Researcher: The target is a DUF4878 domain-containing protein: MKKTGFFALCILIMAASCSRQQNPTGIARDFLQAFFSSDYQQAREYAAPELFEILDQTQAILDSLEEVEYEEVKSYLSAINITVEDPEEVTKDTVRLRYRVEFSRLPEPGESTLSLRKIKGTWKVYALD

The starting antibody Fv, numbered sequentially along each chain, is: VH: QVQLQESGPGLVKPSETLSLTCTVSGFSVSGPPWHWVRQAPGKGLEWLGVIVLFGITNYNTPFTSRLTISVDTSKNQFSLKLSSVTAADTAVYYCARRNKDGIQHWGQGTLVTVSS VL: EIVLTQSPDFQSVTPKEKVTITCRASQSVSNRLHWYQQKPDQSPKLLIKHASTLLSGIPSRFSGSGSGTDFTLTINSLEAEDAATYYCQQASGLTKTFGQGTKLEIK

Predicted structure:
């Protein structure tokens, strides 16, 4: 009798985890969702060190608002929709993606690009345009 | 210290777009809120709008169809565009930065004349 | 829209006298009311935040009071350098509004 059931289950679990870590589009979407909804602690998990100062500065902006202003800004950040296009390979270890962010209370979507690089086998966001 | 300086054409023709830039020194433009305020000759202050993070803007009601405020982080600048101007848009235009206590940092202001 | 109405529009005053300027809001702004001073050919300067808190470096002869809809700026013992236009400004949200201004001149 072959003992393949345990390894097959572990491989499927590892493959799903590895597929997400090897998928720059998935990492980009997770980063953008966290970033534009003001979860900078979560966004940091998907970011390369080049972005840490930007994340900290963005958090500091929110922390500097008066309570009534913060609540008004928060209402814009509570309902967002992220669309990410297919990655463009720039090098073997870097990709660029176009994205679109919609805030339910703003008339125009934001459109830009972000860049990811592979760090120790994991894709991380290192630049926002 | 934070310094703000308005720049742009001092004369704009009616029906055209008024375009101004505020250059920020001693602070990052990525640190909003950034405001535009104007003052017609001999008149009071008129708040135009603000930009906060992610391009979230809030405009004074009469200007919602004509006003755009934007940020250019690569140049450390933010800008104002006011379309379809008339003589009523002749004013000194100020860029300004708010901290949590109010608008404490103002540019020197720039006069824009809309002349036929 | 929140409208701020100042009184008086203009006042000619003698040095060392007490000056009172009022600002009335069309709806409550709680304590979210600021006072600015603007001298001729200068940018506005923030004097008082949140109705009554004096900013650092502002002379103690300036004071503010009020809450809700009725606010007052007081200058105790006016000095010649206080000749300026004074504006109230509401900050009860991202949208801001200024009063029409009160011009003080020295006799």
């Amino acid at each position: 009798m072959k003992k393949t059931g345990f390894f097959a289950l572990c491989i499927l679990i590892m493959a799903a985890s590895c597929s997400r870590q090897q998928n720059p589009t998935g990492i980009a979407r997770d980063f953008l969702q966290a970033f534009f909804s003001s979860d900078y602690q979560q966004a940091r998990e998907y970011a390369a060190p080049e972005l840490f100062e930007i994340l900290d500065q963005t958090q500091a902006i929110l922390d500097s608002l008066e309570e009534v202003e913060y609540e008004e800004v928060k209402s814009y950040l509570s309902a967002i929709n992220i669309t990410v296009e297919d990655p463009e390979e720039v090098t073997k270890d870097t990709v660029r993606l176009r994205y679109r962010v919609e805030f339910s209370r703003l008339p125009e979507p934001g459109e830009s690009t972000l860049s990811l690089r592979k760090i120790k086998g994991t894709w991380k966001v290192y630049a926002l345009d | 210290q934070v310094q703000l300086q308005e720049s742009g054409p001092g004369l704009v023709k009616p029906s055209e777009t008024l375009s101004l830039t505020c250059t920020v020194s001693g602070f990052s433009v990525s640190g909003p809120p950034w405001h535009w305020v104007r003052q017609a000759p001999g008149k009071g202050l008129e708040w135009l709008g603000v930009i906060v993070l992610f391009g979230i803007t809030n405009y004074n009601t009469p200007f919602t169809s004509r006003l755009t405020i934007s940020v250019d982080t690569s140049k450390n600048q933010f800008s104002l565009k006011l379309s379809s101007v008339t003589a009523a848009d002749t004013a000194v235009y100020y860029c300004a930065r708010r901290n949590k206590d109010g608008i404490q940092h103002w540019g020197q202001g720039t006069l824009v004349t809309v002349s036929s | 829209e929140i409208v701020l109405t100042q009184s008086p529009d203009f006042q000619s005053v003698t040095p060392k006298e007490k000056v009172t300027i009022t600002c009335r809001a069309s709806q409550s702004v709680s304590n979210r009311l600021h006072w600015y001073q603007q001298k001729p050919d200068q940018s506005p300067k923030l004097l008082i935040k949140h109705a009554s808190t004096l900013l650092s470096g502002i002379p103690s002869r300036f004071s503010g009071s009020g809450s809700g809809t009725d606010f007052t700026l007081t200058i105790n013992s006016l000095e010649a350098e206080d000749a300026a236009t004074y504006y109230c400004q509401q900050a009860s949200g991202l949208t801001k509004t200024f009063g029409q201004g009160t011009k003080l001149e020295i006799k």

Modeller: All structures and effects on binding described here are computed predictions, not laboratory measurements.

Researcher: Is the heavy-chain mutant H:L53Y a poorer binder than the starting design?

Modeller: Yes, it is predicted to be poorer. H:Leu53 rests against the target's Ile61 and Leu62. Tyrosine keeps both and reaches Val73, but the pose shifts. Although new contacts form elsewhere, H:Pro32 loses target Ile61, and H:Phe54 loses target Phe35 and Tyr40. The ring may be too bulky here, and leucine stays.

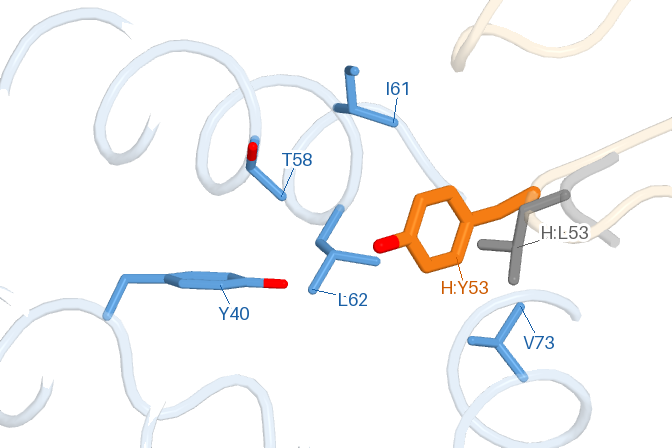
H:L53Y near target Ile61, Leu62 and Val73, with the old binder laid onto the new pose, the old side chain gray, the new one orange and target residues blue. In every panel, a dashed line is a polar contact in that particular model; a bond that most other predictions lack is treated as absent in the text.

Researcher: Can you tell me whether L:R32Y, in the light chain, improves affinity?

Modeller: Yes, predicted affinity improves. L:Arg32 forms a salt bridge with target Glu66, whereas tyrosine lies against both Glu66 and Val68. Covering this patch may be worth more than pairing charges, even though H:Phe54 loses target Tyr40. The change is kept.

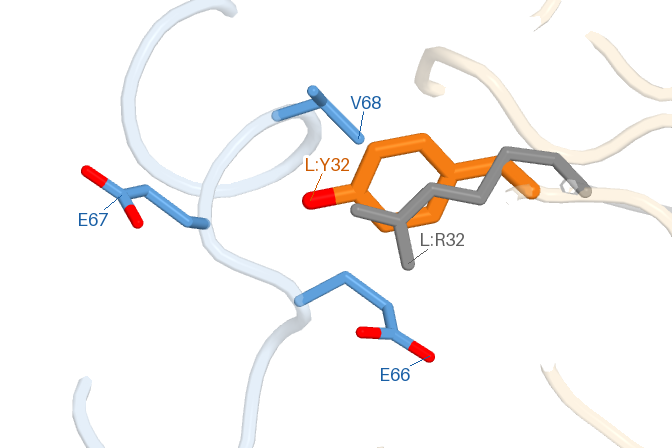
L:R32Y beside target Glu66, Glu67 and Val68.

Researcher: Does H:V52T reduce binding?

Modeller: Yes, it reduces modelled binding. Both side chains only graze target Val73, and H:Pro32 loses its contact with target Ile61. Threonine swaps a methyl for a hydroxyl, which may suit these nonpolar surroundings less well. Valine stays.

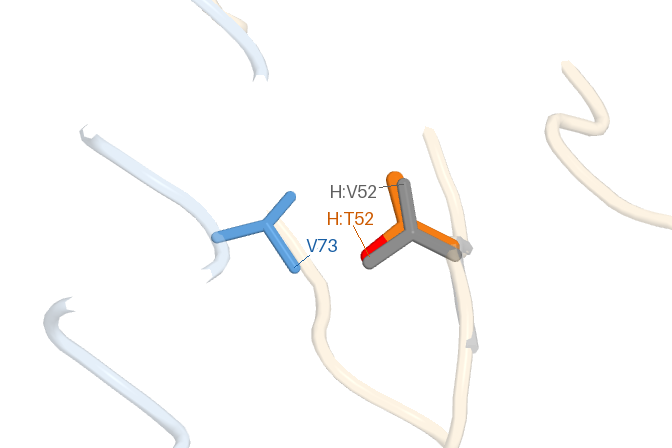
H:V52T beside target Val73.

Researcher: Tell me whether H:N99D with L:L94E binds better or worse than the best design so far.

Modeller: Far worse, by prediction. H:Asn99 has no steady target contact, while L:Leu94 nestles against target Glu69, Glu72 and Val73, with a backbone hydrogen bond to Glu72. The mutant cannot be placed reliably, so its contacts are unknown. Repulsion from this acidic helix is plausible, but neither change can be blamed alone. Both are dropped.

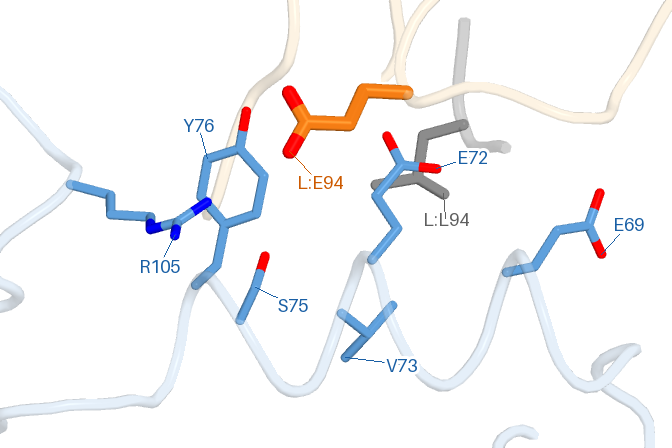
L:L94E with target Glu69, Glu72 and Val73.

Researcher: Is the L:G93S mutant a poorer binder than the best design so far?

Modeller: No, it is predicted to be about equivalent. Serine, like glycine, only brushes target Val68, Glu69 and Glu72, so its hydroxyl seems to add little. Glycine stays.

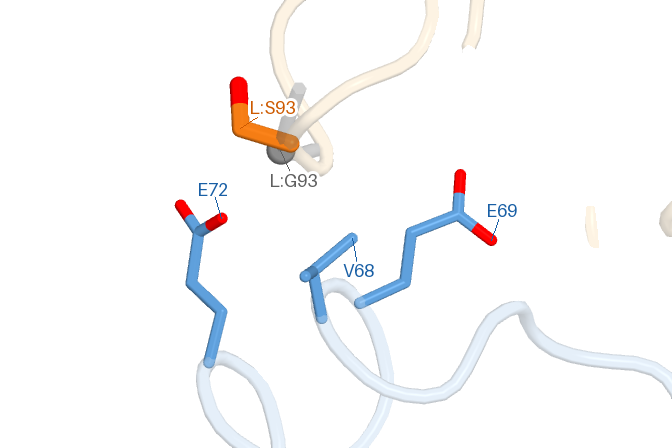
L:G93S near target Val68, Glu69 and Glu72.

Researcher: Can you say whether H:F54Y improves affinity?

Modeller: No, computed affinity is steady. H:Phe54 sits among the target's Phe35, Phe36, Leu77 and Phe103. Tyrosine keeps these contacts, touches target Tyr40, and hydrogen-bonds to both Tyr40 and the Phe35 backbone. Those bonds may only repay the cost of stripping water from the hydroxyl. Phenylalanine stays.

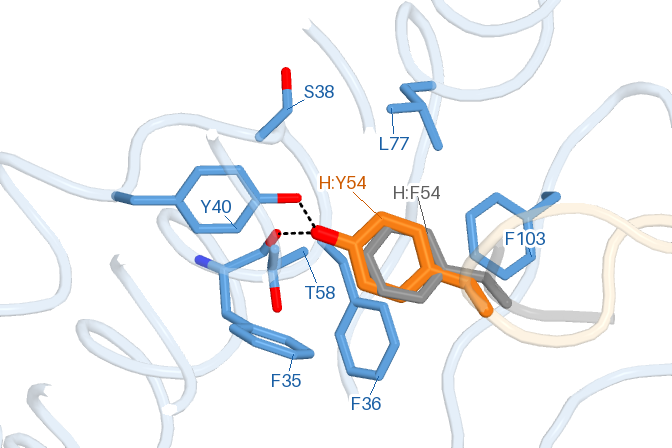
H:F54Y among target Phe35, Phe36, Tyr40, Leu77 and Phe103.

Researcher: Does H:K100L reduce binding?

Modeller: Yes, predicted binding falls sharply. H:Lys100 hydrogen-bonds to the backbone of target Asp63 and runs along Ser64 and Leu65. Leucine keeps only the Ser64 contact, probably because it lacks lysine's reach and its amino group. Lysine stays.

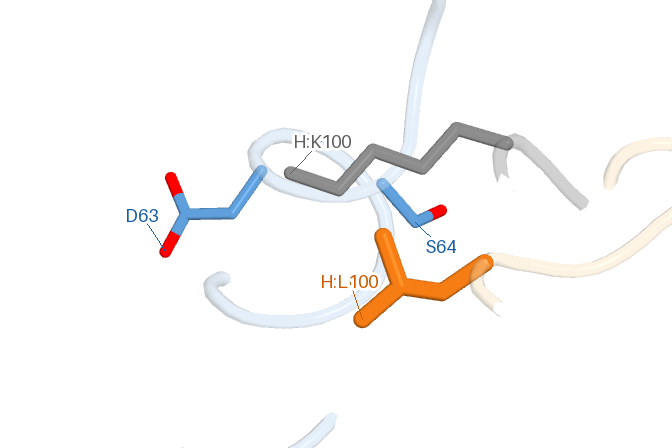
H:K100L near target Asp63 and Ser64, with the old binder laid onto the new pose.

Researcher: Tell me whether H:L53N leaves binding better or worse.

Modeller: Much worse, in the prediction. Leucine's packing against target Ile61 and Leu62 gives way to glancing contacts with Ser38, Tyr40 and Leu62. A polar amide seems a poor match for this hydrophobic face of the helix, and the change is dropped.

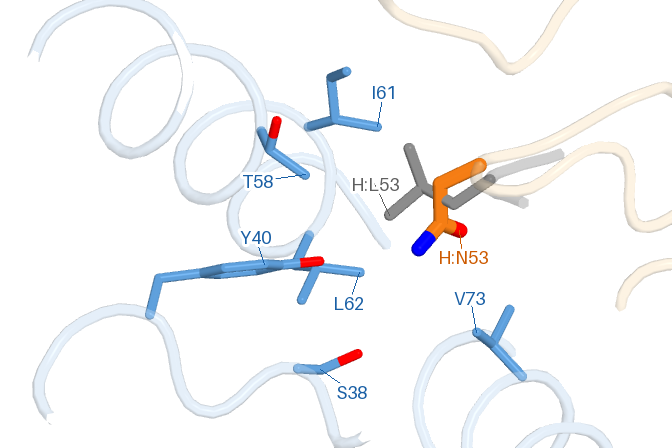
H:L53N near target Ser38, Tyr40, Ile61 and Leu62.

Researcher: Is the mutant with H:L53M and H:T57L a poorer binder than the best design so far?

Modeller: Yes, it is expected to be poorer. H:Met53 holds target Leu62 but loses Ile61, while H:Leu57, like the threonine it replaces, scarcely reaches target Tyr76. The lost packing could explain the result, though the two changes are not separated. Neither is kept.

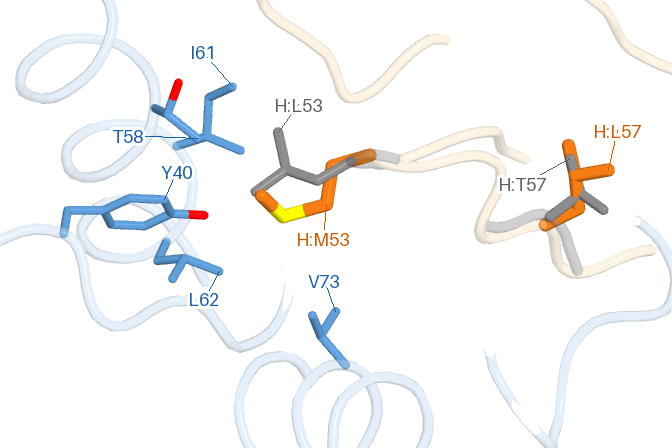
H:L53M and H:T57L with target Ile61, Leu62 and Val73.

Researcher: Can you tell me whether H:P32A improves affinity?

Modeller: Yes, modelled affinity improves. H:Pro32 presses against target Ile61. Alanine only skims that residue, and neighbouring H:Pro33 takes up the contact. Removing one of two consecutive prolines may let the loop settle more comfortably. The change is carried forward alongside L:R32Y.

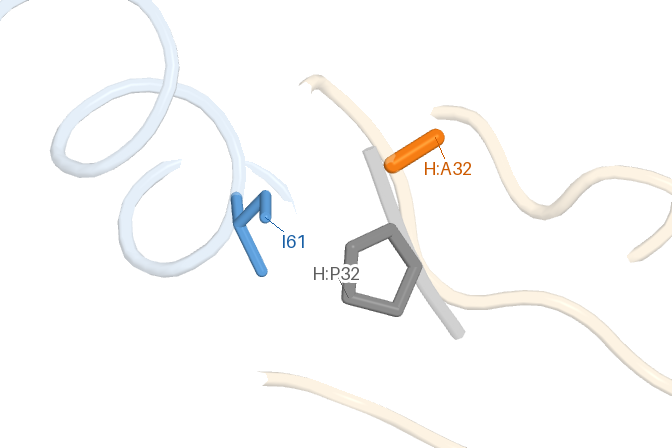
H:P32A beside target Ile61.

Researcher: Does L:Y32K reduce binding?

Modeller: Yes, it greatly reduces predicted binding. L:Tyr32 covers target Glu66 and Val68, but lysine finds no lasting contact despite the nearby acid. The heavy chain gains some contacts, yet H:Pro33 loses target Ile61, and H:Phe54 loses target Thr58 and Phe103. As with arginine, positive charge seems no substitute for packing here. The change is dropped.

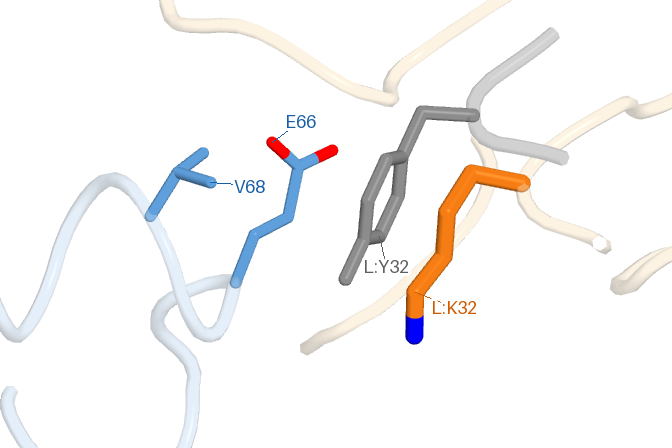
L:Y32K near target Glu66 and Val68.

Researcher: Tell me whether H:F54Y and L:G93S together leave binding better or worse.

Modeller: Neither; computed binding looks about equal. H:Tyr54 keeps phenylalanine's packing and again hydrogen-bonds to target Tyr40 and the Phe35 backbone. L:Ser93 remains at the fringe of target Val68, Glu69 and Glu72. Neither change is adopted.

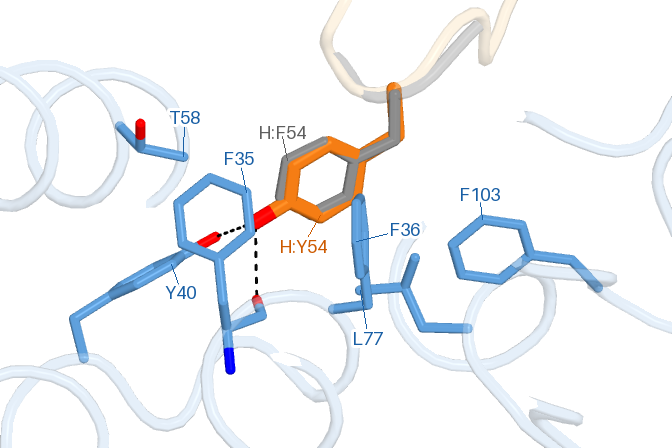
H:F54Y among target Phe35, Phe36, Tyr40, Thr58, Leu77 and Phe103.

Researcher: Is the mutant with H:N58F and L:Y32E a poorer binder than the best design so far?

Modeller: No, it is predicted to be better. H:Asn58 hydrogen-bonds to target Glu72, whereas phenylalanine lies across Glu72 and Val73. L:Glu32 loses tyrosine's contact with target Val68 but still touches Glu66, bringing like charges close. Elsewhere a few contacts are lost, while H:Val52, H:Ile56 and L:Leu94 gain target Leu65, Val73 and Val68, respectively. Added hydrophobic packing may outweigh the repulsion, but neither change can be credited alone. Both are kept.

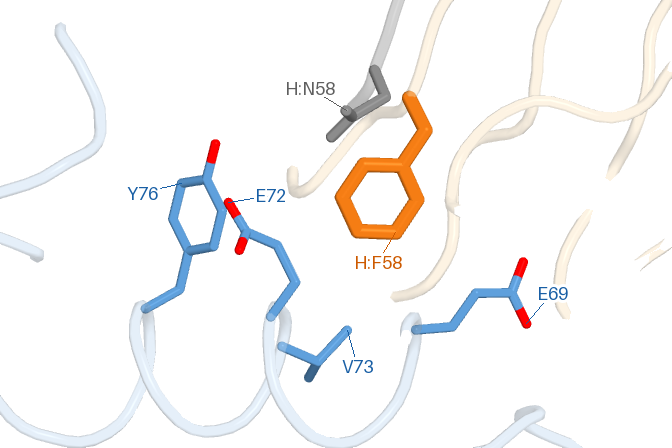
H:N58F beside target Glu69, Glu72, Val73 and Tyr76.

Researcher: Can you say whether H:P33Y improves affinity?

Modeller: No, predicted affinity drops steeply. H:Pro33 contacts target Ile61. Tyrosine touches Ile61, Ser64 and Leu65, hydrogen-bonding to Ser64 and the backbones of the other two. Target Glu66 gains salt bridges with H:Arg98 and L:Lys96 but loses its packing with L:Glu32. These mostly richer contacts do not explain the drop; perhaps proline maintains the loop's shape. It stays.

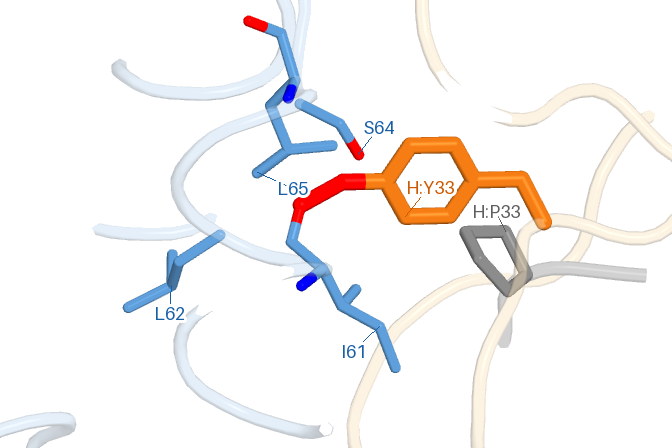
H:P33Y near target Ile61, Leu62, Ser64 and Leu65.

Researcher: Which design is best overall?

Modeller: The one that differs from the start by H:P32A, H:N58F and L:R32E. It is predicted to bind far better than the start, with a confidently modelled interface: VH: QVQLQESGPGLVKPSETLSLTCTVSGFSVSGAPWHWVRQAPGKGLEWLGVIVLFGITFYNTPFTSRLTISVDTSKNQFSLKLSSVTAADTAVYYCARRNKDGIQHWGQGTLVTVSS VL: EIVLTQSPDFQSVTPKEKVTITCRASQSVSNELHWYQQKPDQSPKLLIKHASTLLSGIPSRFSGSGSGTDFTLTINSLEAEDAATYYCQQASGLTKTFGQGTKLEIK

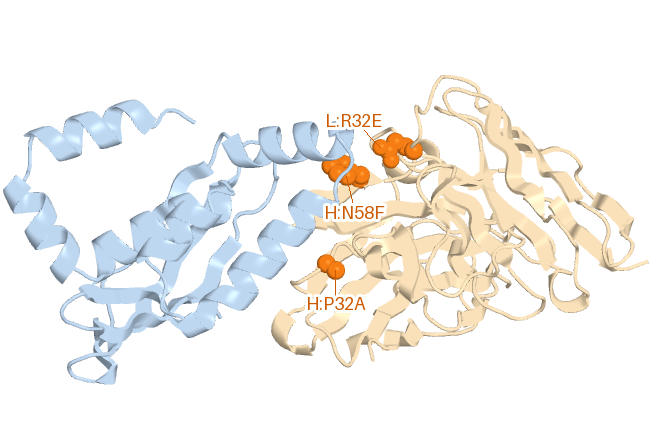
The whole final complex, with the target pale blue, the binder pale orange and the side chains that differ from the start as orange spheres.

Researcher: What does this target want from a binder?

Modeller: The predictions favor broad hydrophobic packing. H:Phe54 supplies a ring for the target's Phe35, Phe36, Leu77 and Phe103, where tyrosine does about as well. H:Pro33 and H:Leu53 meet target Ile61, with a small H:Ala32 alongside, and H:Val52 meets target Leu65. Nonpolar H:Ile56, H:Phe58 and L:Leu94 cover the target helix from Val68 to Tyr76.

Positive charge has particular places: H:Arg98 and L:Lys96 pair with target Glu69, and H:Lys100 is strongly preferred to leucine. At L:32, the favored designs instead have a side chain that lies against target Glu66, although glutamate there is assessed only together with H:Phe58.

The predictions argue against lysine or arginine at L:32, tyrosine at H:33, polar or aromatic replacements for H:Leu53, threonine at H:52, and the acidic pair H:N99D and L:L94E. Extra hydrogen bonds and salt bridges do not by themselves ensure better predicted binding.